# What LytR/AlgR rewards in an antibody: an interface read one change at a time

The target is a LytR/AlgR family response regulator transcription factor from Cytophagales, possibly a single domain of it.

Target sequence: MKVAIHPGTRNSYSEFQLQSVARHLNLPDIVLPFWGQRRKIPAYRITWLEGKGNYTVVHFSDGSEMIVSLTLKKLEGRLPSEIFVRPHKKSIINLLYLQEIRTGKSVSICLANGNEIEVSRRKTTQFMKLVVAFQQEFLPLTMPYAMA

The starting antibody, VH then VL, each numbered sequentially from its first residue: VH: EVQLVESGPALVKPTQTLTLTCSFSGFSLSSSDIIISWIRQPPGKALEWLALILFNPNFEYITYSSSLKTRLTISKDTSKSQVVLTMTNMDPVDTATYYCARIFLDPETGTIAFDLWGRGTLVTVSS VL: QPVLTQPPSASGTPGQRVTISCSGSSSFSRDHLMSWYQQVPGTAPKLLIYGNNQRASGVPDRFSGSKSATSASLAISGLQSEDEADYYCAAYYFGRGSQWVFGGGTKLTVL

The two are predicted to dock like this:
């Protein structure tokens, strides 16, 4: 079974839409020790984070990625919980990019950029509650988005 | 005591696949992450980065040069303390000295550099 | 496509100070960290400077690095004949495809 999360969109929100959500939710910029540089990154530009032992690959909306020498556990505490959730021990996702939830014997999600992320069995119930809460909060934020 | 040694064929014919092995020693493999990169240098020309692999026995992270990524595969064999690079469809312009190198990373600052280099191995691509 | 540009050559006499520049294209930012490598002809490169200005182990203090915005500089004071080599800058580029970028290299001649 498939459940679409962002009705009426093709695959992603525009940069303007994301900036508007970030301003409304007062989302902070994120500072991380990226390989070979250090800078502030708007939270809405991170699509998901992939755990690799003591390292994390940070995936961005433009298809680029960077690596940091921080665990997902440490990063979870540095990310705005309004939009970032951890459906699996190896993944943190940004709900702004959640396109579809697939159900069956196991639960997985599809992000707007095409990535498929597993939801651990232990986390499925809590994850679905977070998605519903996000939709309720997110829908009011996007309603003025539709032009008259 | 820490060493990197490249090995592979000195001569490859056009269209063939090149396989290079980087053997490393003096590293603690059971408790540390390792970052190995391949770099090449055509005779008399500049250094060109090819690929890197970050790994321990349980995971890996790989990146490739954007211009060459369709021709390159990098992999690890931790049981042999080796990293392997393959490059498909070799051409005379791929004649170069191929180096493996270790990447140092300071996790607190993200500072990164090639702190240890192998001696290099010359690969000539000719019919 | 990120590019690091170096002068193709530089020269000096023993005892003098020489600088070698490394300029990043517009895709680089002031936050990118630069490293420098020495390559004596016929040998593998070796690390001189990392993190813009930190010397690697065993590198004499007459080698120094600096960076302003996207431009980096390697300085060699008290130039010696054994400093005759090729010098490369490099950075790990973050953007639409992370990759290492090397400069084109500078051949230093000691006159």
């Amino acid at each position: 079974m498939k459940v679409a999360i962002h009705p009426g969109t093709r695959n992603s929100y525009s940069e303007f839409q994301l900036q508007s959500v970030a301003r409304h939710l007062n989302l902070p910029d994120i500072v991380l020790p990226f390989w070979g540089q250090r800078r502030k990154i708007p939270a809405y530009r991170i699509t998901w984070l992939e755990g690799k032992g003591n390292y994390t690959v940070v995936h961005f909306s433009d298809g680029s990625e960077m690596i940091v020498s921080l665990t997902l556990k440490k990063l979870e505490g540095r990310l705005p919980s309004e939009i970032f959730v951890r459906p699996h021990k190896k993944s943190i996702i940004n709900l702004l990019y959640l396109q579809e939830i697939r159900t069956g014997k196991s639960v997985s999600i599809c992000l707007a950029n095409g990535n498929e992320i597993e939801v651990s069995r232990r986390k499925t119930t809590q994850f679905m509650k977070l998605v519903v809460a996000f939709q309720q909060e997110f829908l009011p934020l996007t309603m003025p988005y539709a032009m008259a | 005591e820490v060493q990197l040694v490249e090995s592979g064929p000195a001569l490859v014919k056009p269209t063939q696949t090149l396989t290079l092995t980087c053997s490393f020693s003096g590293f603690s493999l059971s408790s540390s992450d390792i970052i190995i990169s391949w770099i090449r240098q055509p005779p008399g020309k500049a250094l060109e980065w090819l690929a890197l692999i970050l790994f321990n026995p349980n995971f890996e992270y790989i990146t490739y040069s954007s211009s060459l990524k369709t021709r390159l595969t990098i992999s690890k064999d931790t049981s042999k303390s080796q990293v392997v690079l393959t490059m498909t469809n070799m051409d005379p312009v791929d004649t170069a000295t191929y180096y493996c190198a270790r990447i140092f990373l300071d996790p607190e600052t993200g500072t990164i550099a090639f702190d240890l280099w192998g001696r290099g191995t010359l690969v000539t691509v000719s019919s | 496509q990120p590019v690091l540009t170096q002068p193709p050559s530089a020269s000096g006499t023993p005892g003098q100070r020489v600088t070698i520049s490394c300029s990043g294209s517009s895709s680089f930012s002031r936050d990118h960290l630069m490293s420098w490598y020495q390559q004596v002809p016929g040998t593998a490169p070796k690390l001189l400077i990392y993190g813009n200005n930190q010397r690697a182990s065993g590198v004499p203090d007459r080698f120094s690095g600096s960076k302003s915005a996207t431009s980096a500089s390697l300085a060699i004071s008290g130039l010696q004949s054994e400093d005759e080599a090729d010098y490369y800058c490099a950075a790990y580029y973050f953007g639409r495809g992370s990759q290492w970028v090397f400069g084109g290299g500078t051949k230093l001649t000691v006159l």

Every structure and every outcome below was computed, not measured, and only experiments could show whether any of these designs binds.

## The heavy-chain loops around W35 and Y55

The first design combined VH L54->F + VL H32->E. By the model, it was less likely to bind than the starting antibody, so the starting antibody stayed the parent. In the parent, L54 in CDR-H2 packed against the target's W35 and Y55, while H32 in CDR-L1 packed on the target's Q37 and hydrogen-bonded to it. The prediction was too uncertain to show what F54 or E32 did instead. A larger ring at 54 may have fitted less well between those two aromatics, but the glutamate could equally be to blame.

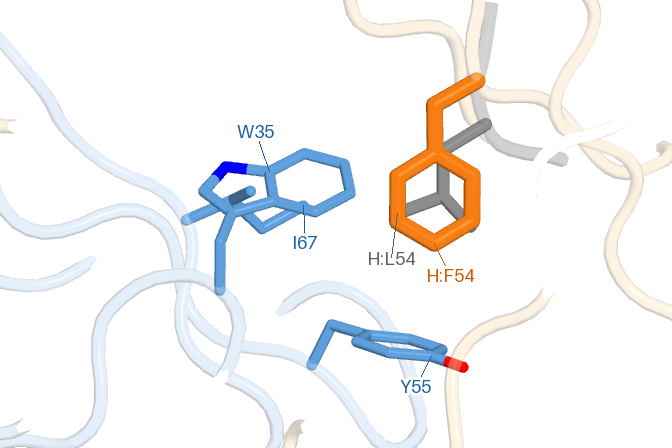
VH L54->F in CDR-H2, with the old side chain in gray, the new one in orange and the target's W35, Y55 and I67 in blue. Here and below, any dashes link polar atoms that lie close in one sampled model; the text goes by what most predictions agree on, which may be fewer bonds.

Next came VH L105->N + VL G95->Y, tried on the same parent. The modelled interaction got weaker, and neither change was kept. L105, in CDR-H3, had rested on the target's W35; G95, in CDR-L3, was only just within reach of the target's S64. The new contacts could not be read with any confidence. Asparagine is polar and offers less to a tryptophan than leucine does, which may have contributed, though the bulky tyrosine arriving at 95 was never tested separately.

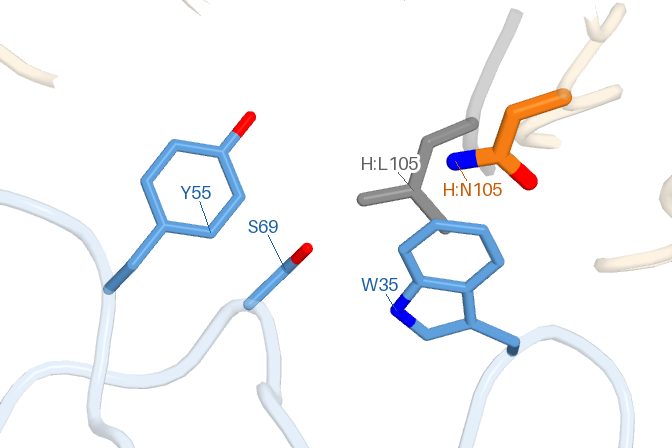
VH L105->N in CDR-H3, beside the target's W35, Y55 and S69.

A single change followed: VH Y61->K. The prediction hardly moved, and the parent was retained. Y61 sits in CDR-H2 and packed on the target's I67. K61 still did so, probably through the greasy part of its long chain, while VH I35 lost its contact with the target's W35.

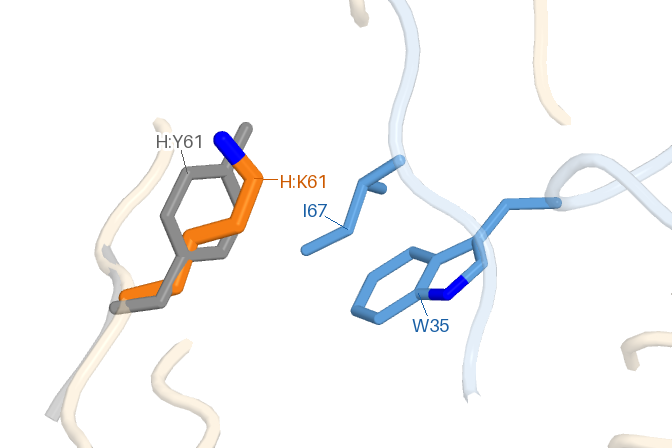
VH Y61->K, with the old binder laid onto the new pose, near the target's W35 and I67.

Position 61 changed again in VH D33->L + VH Y61->V. This design was far less likely to bind, by the model, and the parent stood. D33, in CDR-H1, had packed on the target's Y55, and Y61 on its I67. Neither replacement could be placed reliably. Valine is much shorter than tyrosine or lysine, so it may not have filled the space beside I67, but the loss of the aspartate at 33 is mixed into the same result.

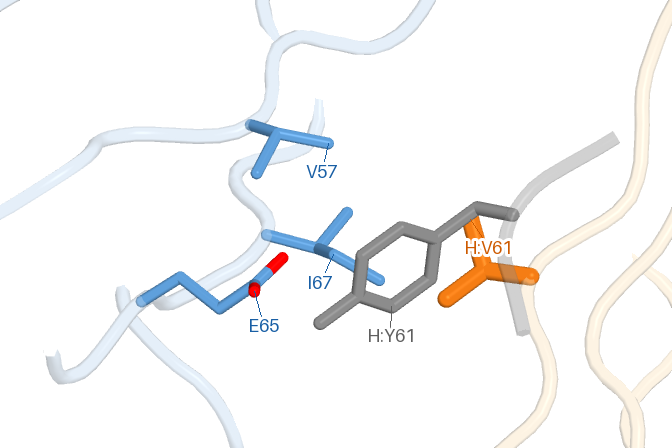
VH Y61->V in CDR-H2, with the target's V57, E65 and I67.

The fifth design was VH Y61->D + VH L105->Y, again on the starting antibody. Its modelled interaction was much weaker, and the parent did not change. The parent's contacts at stake were Y61 on the target's I67 and L105 on its W35, and the model gave no dependable view of what replaced them. An acid at 61 would be short, charged and close to a greasy isoleucine, with the target's E65 also nearby, so a poor match there is plausible. This design alone cannot say how much the tyrosine at 105 mattered.

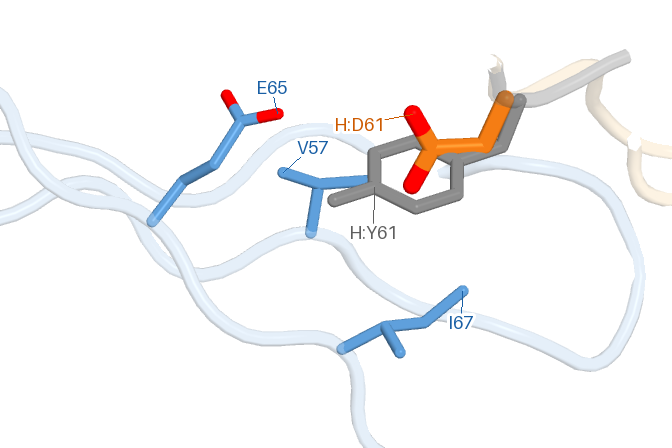
VH Y61->D, laid onto the earlier design's pose, with the target's V57, E65 and I67.

## CDR-H3 along the target's 33–38 stretch

Attention moved along CDR-H3 with VH T109->W + VH I112->L. The prediction stayed about level, and neither change was carried forward. T109 had only grazed the target's P33 and F34, whereas W109 packed on its R38. L112 kept the contact that I112 had made with W35, and VL F94 picked up contacts with F34 and W35. The contacts do not explain why these apparent gains brought no predicted benefit.

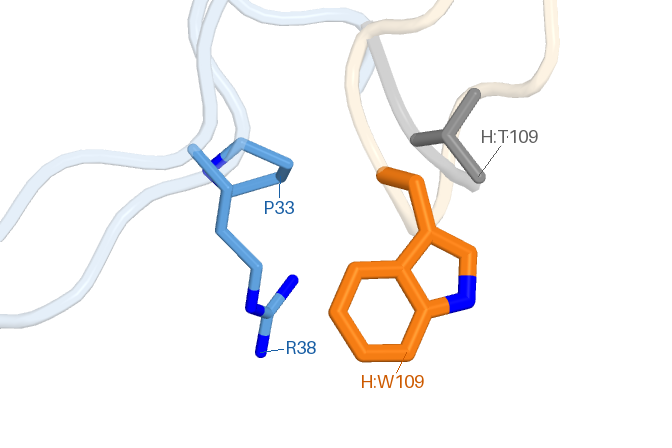
VH T109->W in CDR-H3, near the target's P33 and R38.

VH D33->Y was then tried alone. It came out roughly even with the parent, which was kept. D33 had packed on the target's Y55; Y33 hydrogen-bonded to the target's S69 instead. One contact was exchanged for another, which may be why the balance barely shifted.

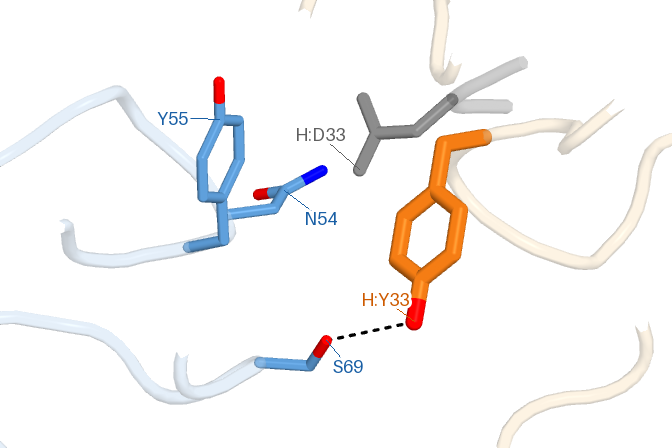
VH D33->Y in CDR-H1, with the target's N54, Y55 and S69.

The eighth design paired VH G110->V + VL S98->R. By the model it was less likely to bind, and the starting antibody remained the parent. In CDR-H3, G110 had formed a backbone-to-backbone hydrogen bond with the target's G36; in CDR-L3, S98 sat at the edge of contact with the target's E65. Neither new residue had a trustworthy position. Arginine carries a charge that could in principle suit E65, so the contacts leave this result unexplained, and the two changes cannot be separated.

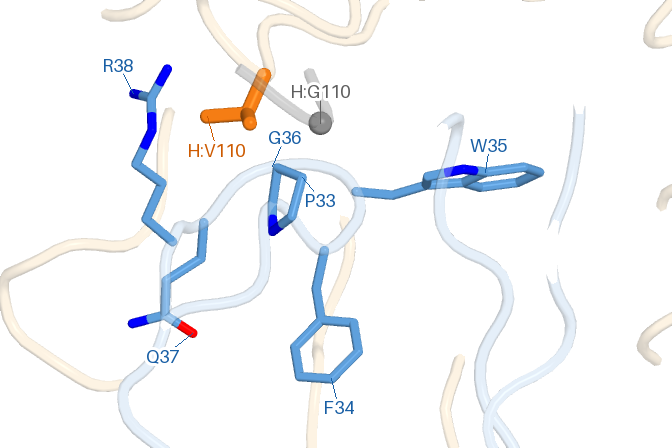
VH G110->V in CDR-H3, with the target's P33, F34, W35, G36, Q37 and R38.

Position 110 was revisited in VH G110->I + VL Y92->V. This time the modelled interaction got stronger, and the design became the new parent, carrying I110 and V92 forward. I110 kept the backbone bond to the target's G36 and added packing on P33, Q37 and R38. V92, in CDR-L3, retained only a marginal contact with W35, where Y92 had packed. Elsewhere, VL R96 formed a salt bridge with the target's D62. The extra greasy surface of isoleucine probably helped, but the change at 92 may have had a share.

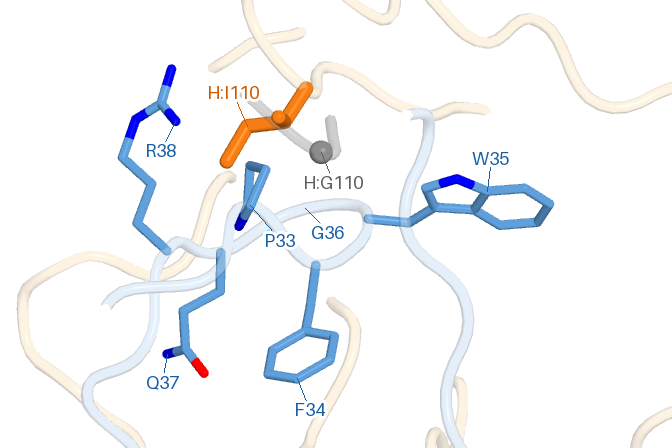
VH G110->I in CDR-H3, with the target's P33, F34, W35, G36, Q37 and R38.

## The light chain over Q37 and M66

With I110 and V92 in place, VL H32->R was tested. It made little difference to the prediction, so H32 stayed. In this parent, H32 had only a light touch on the target's G36 and Q37; R32 packed on Q37 and hydrogen-bonded to it. Meanwhile VL R96 lost its salt bridge with D62 and its side-chain bond to that residue's backbone, bonding to the backbone of G63 instead, and VL G97 gained a backbone-to-backbone bond with E65. The lost charge pairing may have offset the gains.

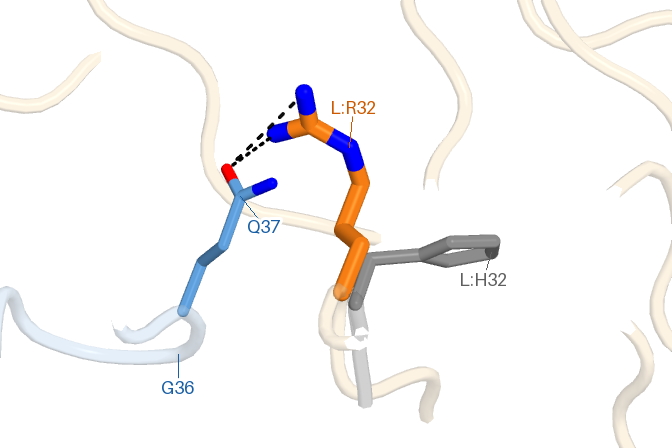
VL H32->R in CDR-L1, with the target's G36 and Q37.

The next change was VL F94->N, in CDR-L3. The design was more likely to bind, by the model, and became the parent. F94 had packed on the target's F34, Q37, R39 and M66, with its backbone bonded to R39. N94 kept that backbone bond and the packing on F34 and M66, while its side chain gained hydrogen bonds to Q37 and to the backbone of W35. VL H32 also regained a hydrogen bond to Q37. As the only change made, it suggests that a small polar side chain suits this spot better than a ring, probably because it can satisfy polar groups there.

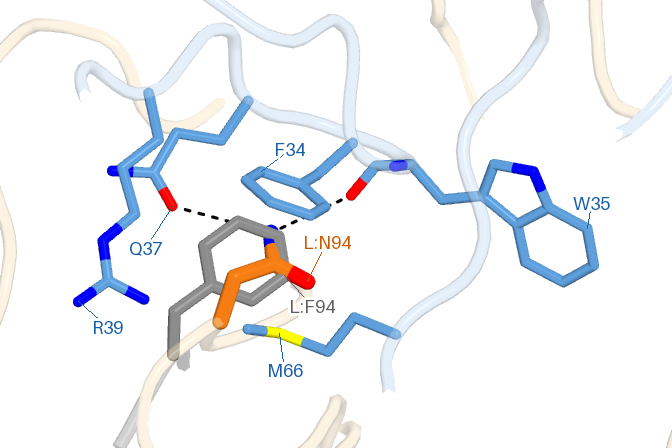
VL F94->N in CDR-L3, with the target's F34, W35, Q37, R39 and M66.

## CDR-H2 and CDR-H3 side by side

Two familiar positions changed together in VH Y61->F + VH L105->Y. The modelled interaction got stronger again, and both residues were carried forward in a new parent. Y61 had packed on the target's V57 and I67; F61 covered those and also W35, E65 and M66. At 105, leucine's contacts with W35 and Y55 gave way to tyrosine's with W35 and S69. VH I110 and VL V92 gained packing on G36 and W35 respectively, while VH I35 and L54 let go of W35. Phenylalanine lacks tyrosine's polar hydroxyl, which may suit this mostly greasy patch, though the share owed to Y105 is unknown.

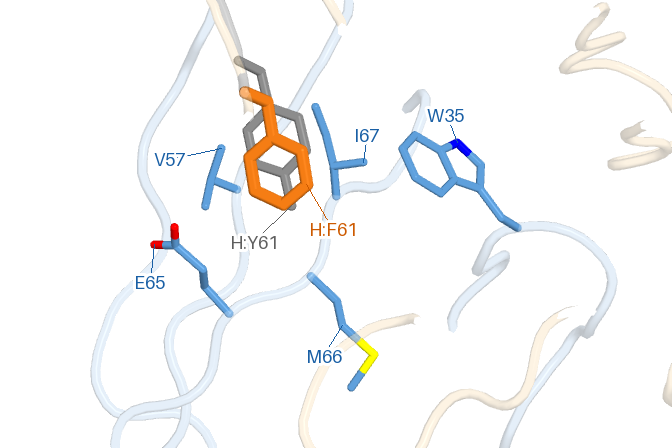
VH Y61->F in CDR-H2, with the target's W35, V57, E65, M66 and I67.

## The edges near D62 and K52

VL G97->P was tried on that parent. It was far less likely to bind, by the model, and was dropped. G97, in CDR-L3, had lightly touched the target's S64, E65 and M66; P97 held no lasting contact. The disturbance spread: VH D33 lost its hydrogen bond to Y55, VH F61 its packing on W35, and VL R96 its bond to the backbone of D62. New packing by VH L54 on I67, and by R96 on F60 and S64, did not make up for it. Proline is far stiffer than glycine, so the loop may no longer have been able to take its earlier shape.

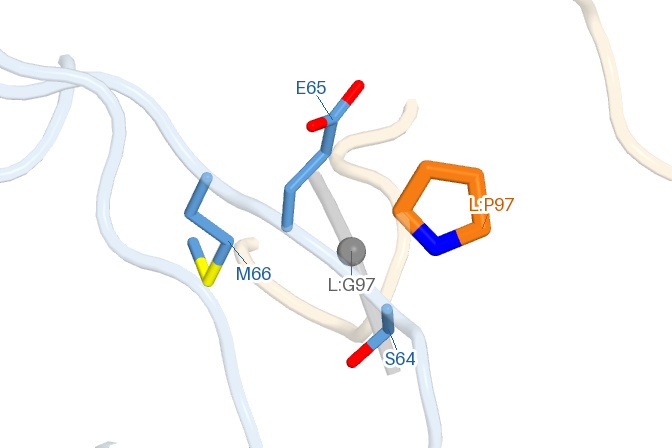
VL G97->P in CDR-L3, with the target's S64, E65 and M66.

The last design was VH F59->D + VL R96->H. The prediction was weaker, and the parent stayed as it was. F59, in CDR-H2, had packed on the target's K52 and Y55; D59 kept K52 and formed a salt bridge with K90, but lost Y55. In CDR-L3, R96 had held D62 by packing, a salt bridge and a bond to its backbone, whereas H96 only packed on D62 and S64. Losing an aromatic contact on one side and a charge pairing on the other may have outweighed the new salt bridge, but the design does not show which loss counted more.

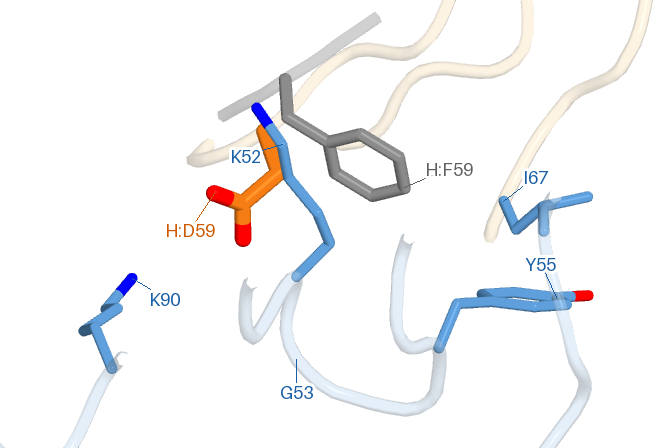
VH F59->D in CDR-H2, with the target's K52, G53, Y55, I67 and K90.

## The finished interface

The best design overall was therefore the one that brought in F61 and Y105, on top of I110, V92 and N94. By the model, it is far more likely to bind than the starting antibody.

Final sequence, VH then VL: VH: EVQLVESGPALVKPTQTLTLTCSFSGFSLSSSDIIISWIRQPPGKALEWLALILFNPNFEFITYSSSLKTRLTISKDTSKSQVVLTMTNMDPVDTATYYCARIFYDPETITIAFDLWGRGTLVTVSS VL: QPVLTQPPSASGTPGQRVTISCSGSSSFSRDHLMSWYQQVPGTAPKLLIYGNNQRASGVPDRFSGSKSATSASLAISGLQSEDEADYYCAAVYNGRGSQWVFGGGTKLTVL

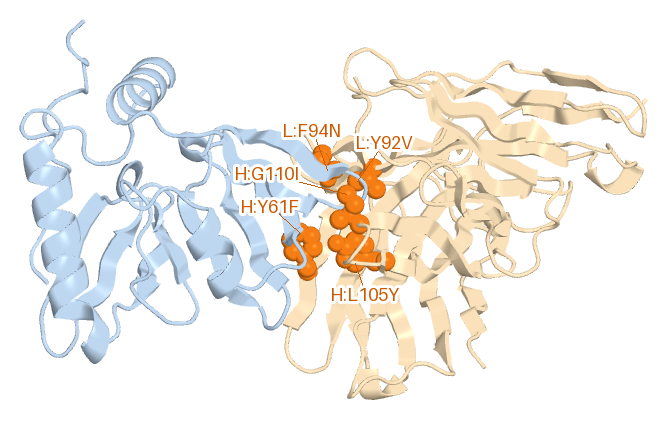
The whole final complex, with the target in pale blue, the binder in pale orange and the side chains that differ from the start as orange spheres.

## What this target wants from a binder

The predictions favor a greasy, partly aromatic heavy-chain surface over the target's W35, Y55 and I67. VH 61 seems to want a long side chain, with phenylalanine the most promising: lysine was tolerated, while valine and aspartate appeared only in designs that fell far behind, each alongside another change. Tyrosine at VH 105 did well beside F61 and badly beside D61, so its value seems to depend on its surroundings. Phenylalanine at VH 59 is worth keeping for K52 and Y55, although its replacement was tested only in a pair.

At VH 110, isoleucine can cover P33, Q37 and R38 while the backbone holds G36. Valine there fared worse, but with a different partner change, so it is not ruled out.

On the light chain, the clearest lessons come from single changes. Position 94 favors asparagine, which can hydrogen-bond to Q37 and the backbone of W35, over phenylalanine. Position 97 should stay glycine, and proline should be avoided. Arginine at 96 is a sensible match for the acidic D62, with the caution that histidine was tried only together with D59. At 32, histidine and arginine were predicted to perform about equally, while glutamate remains doubtful because it was never tested alone.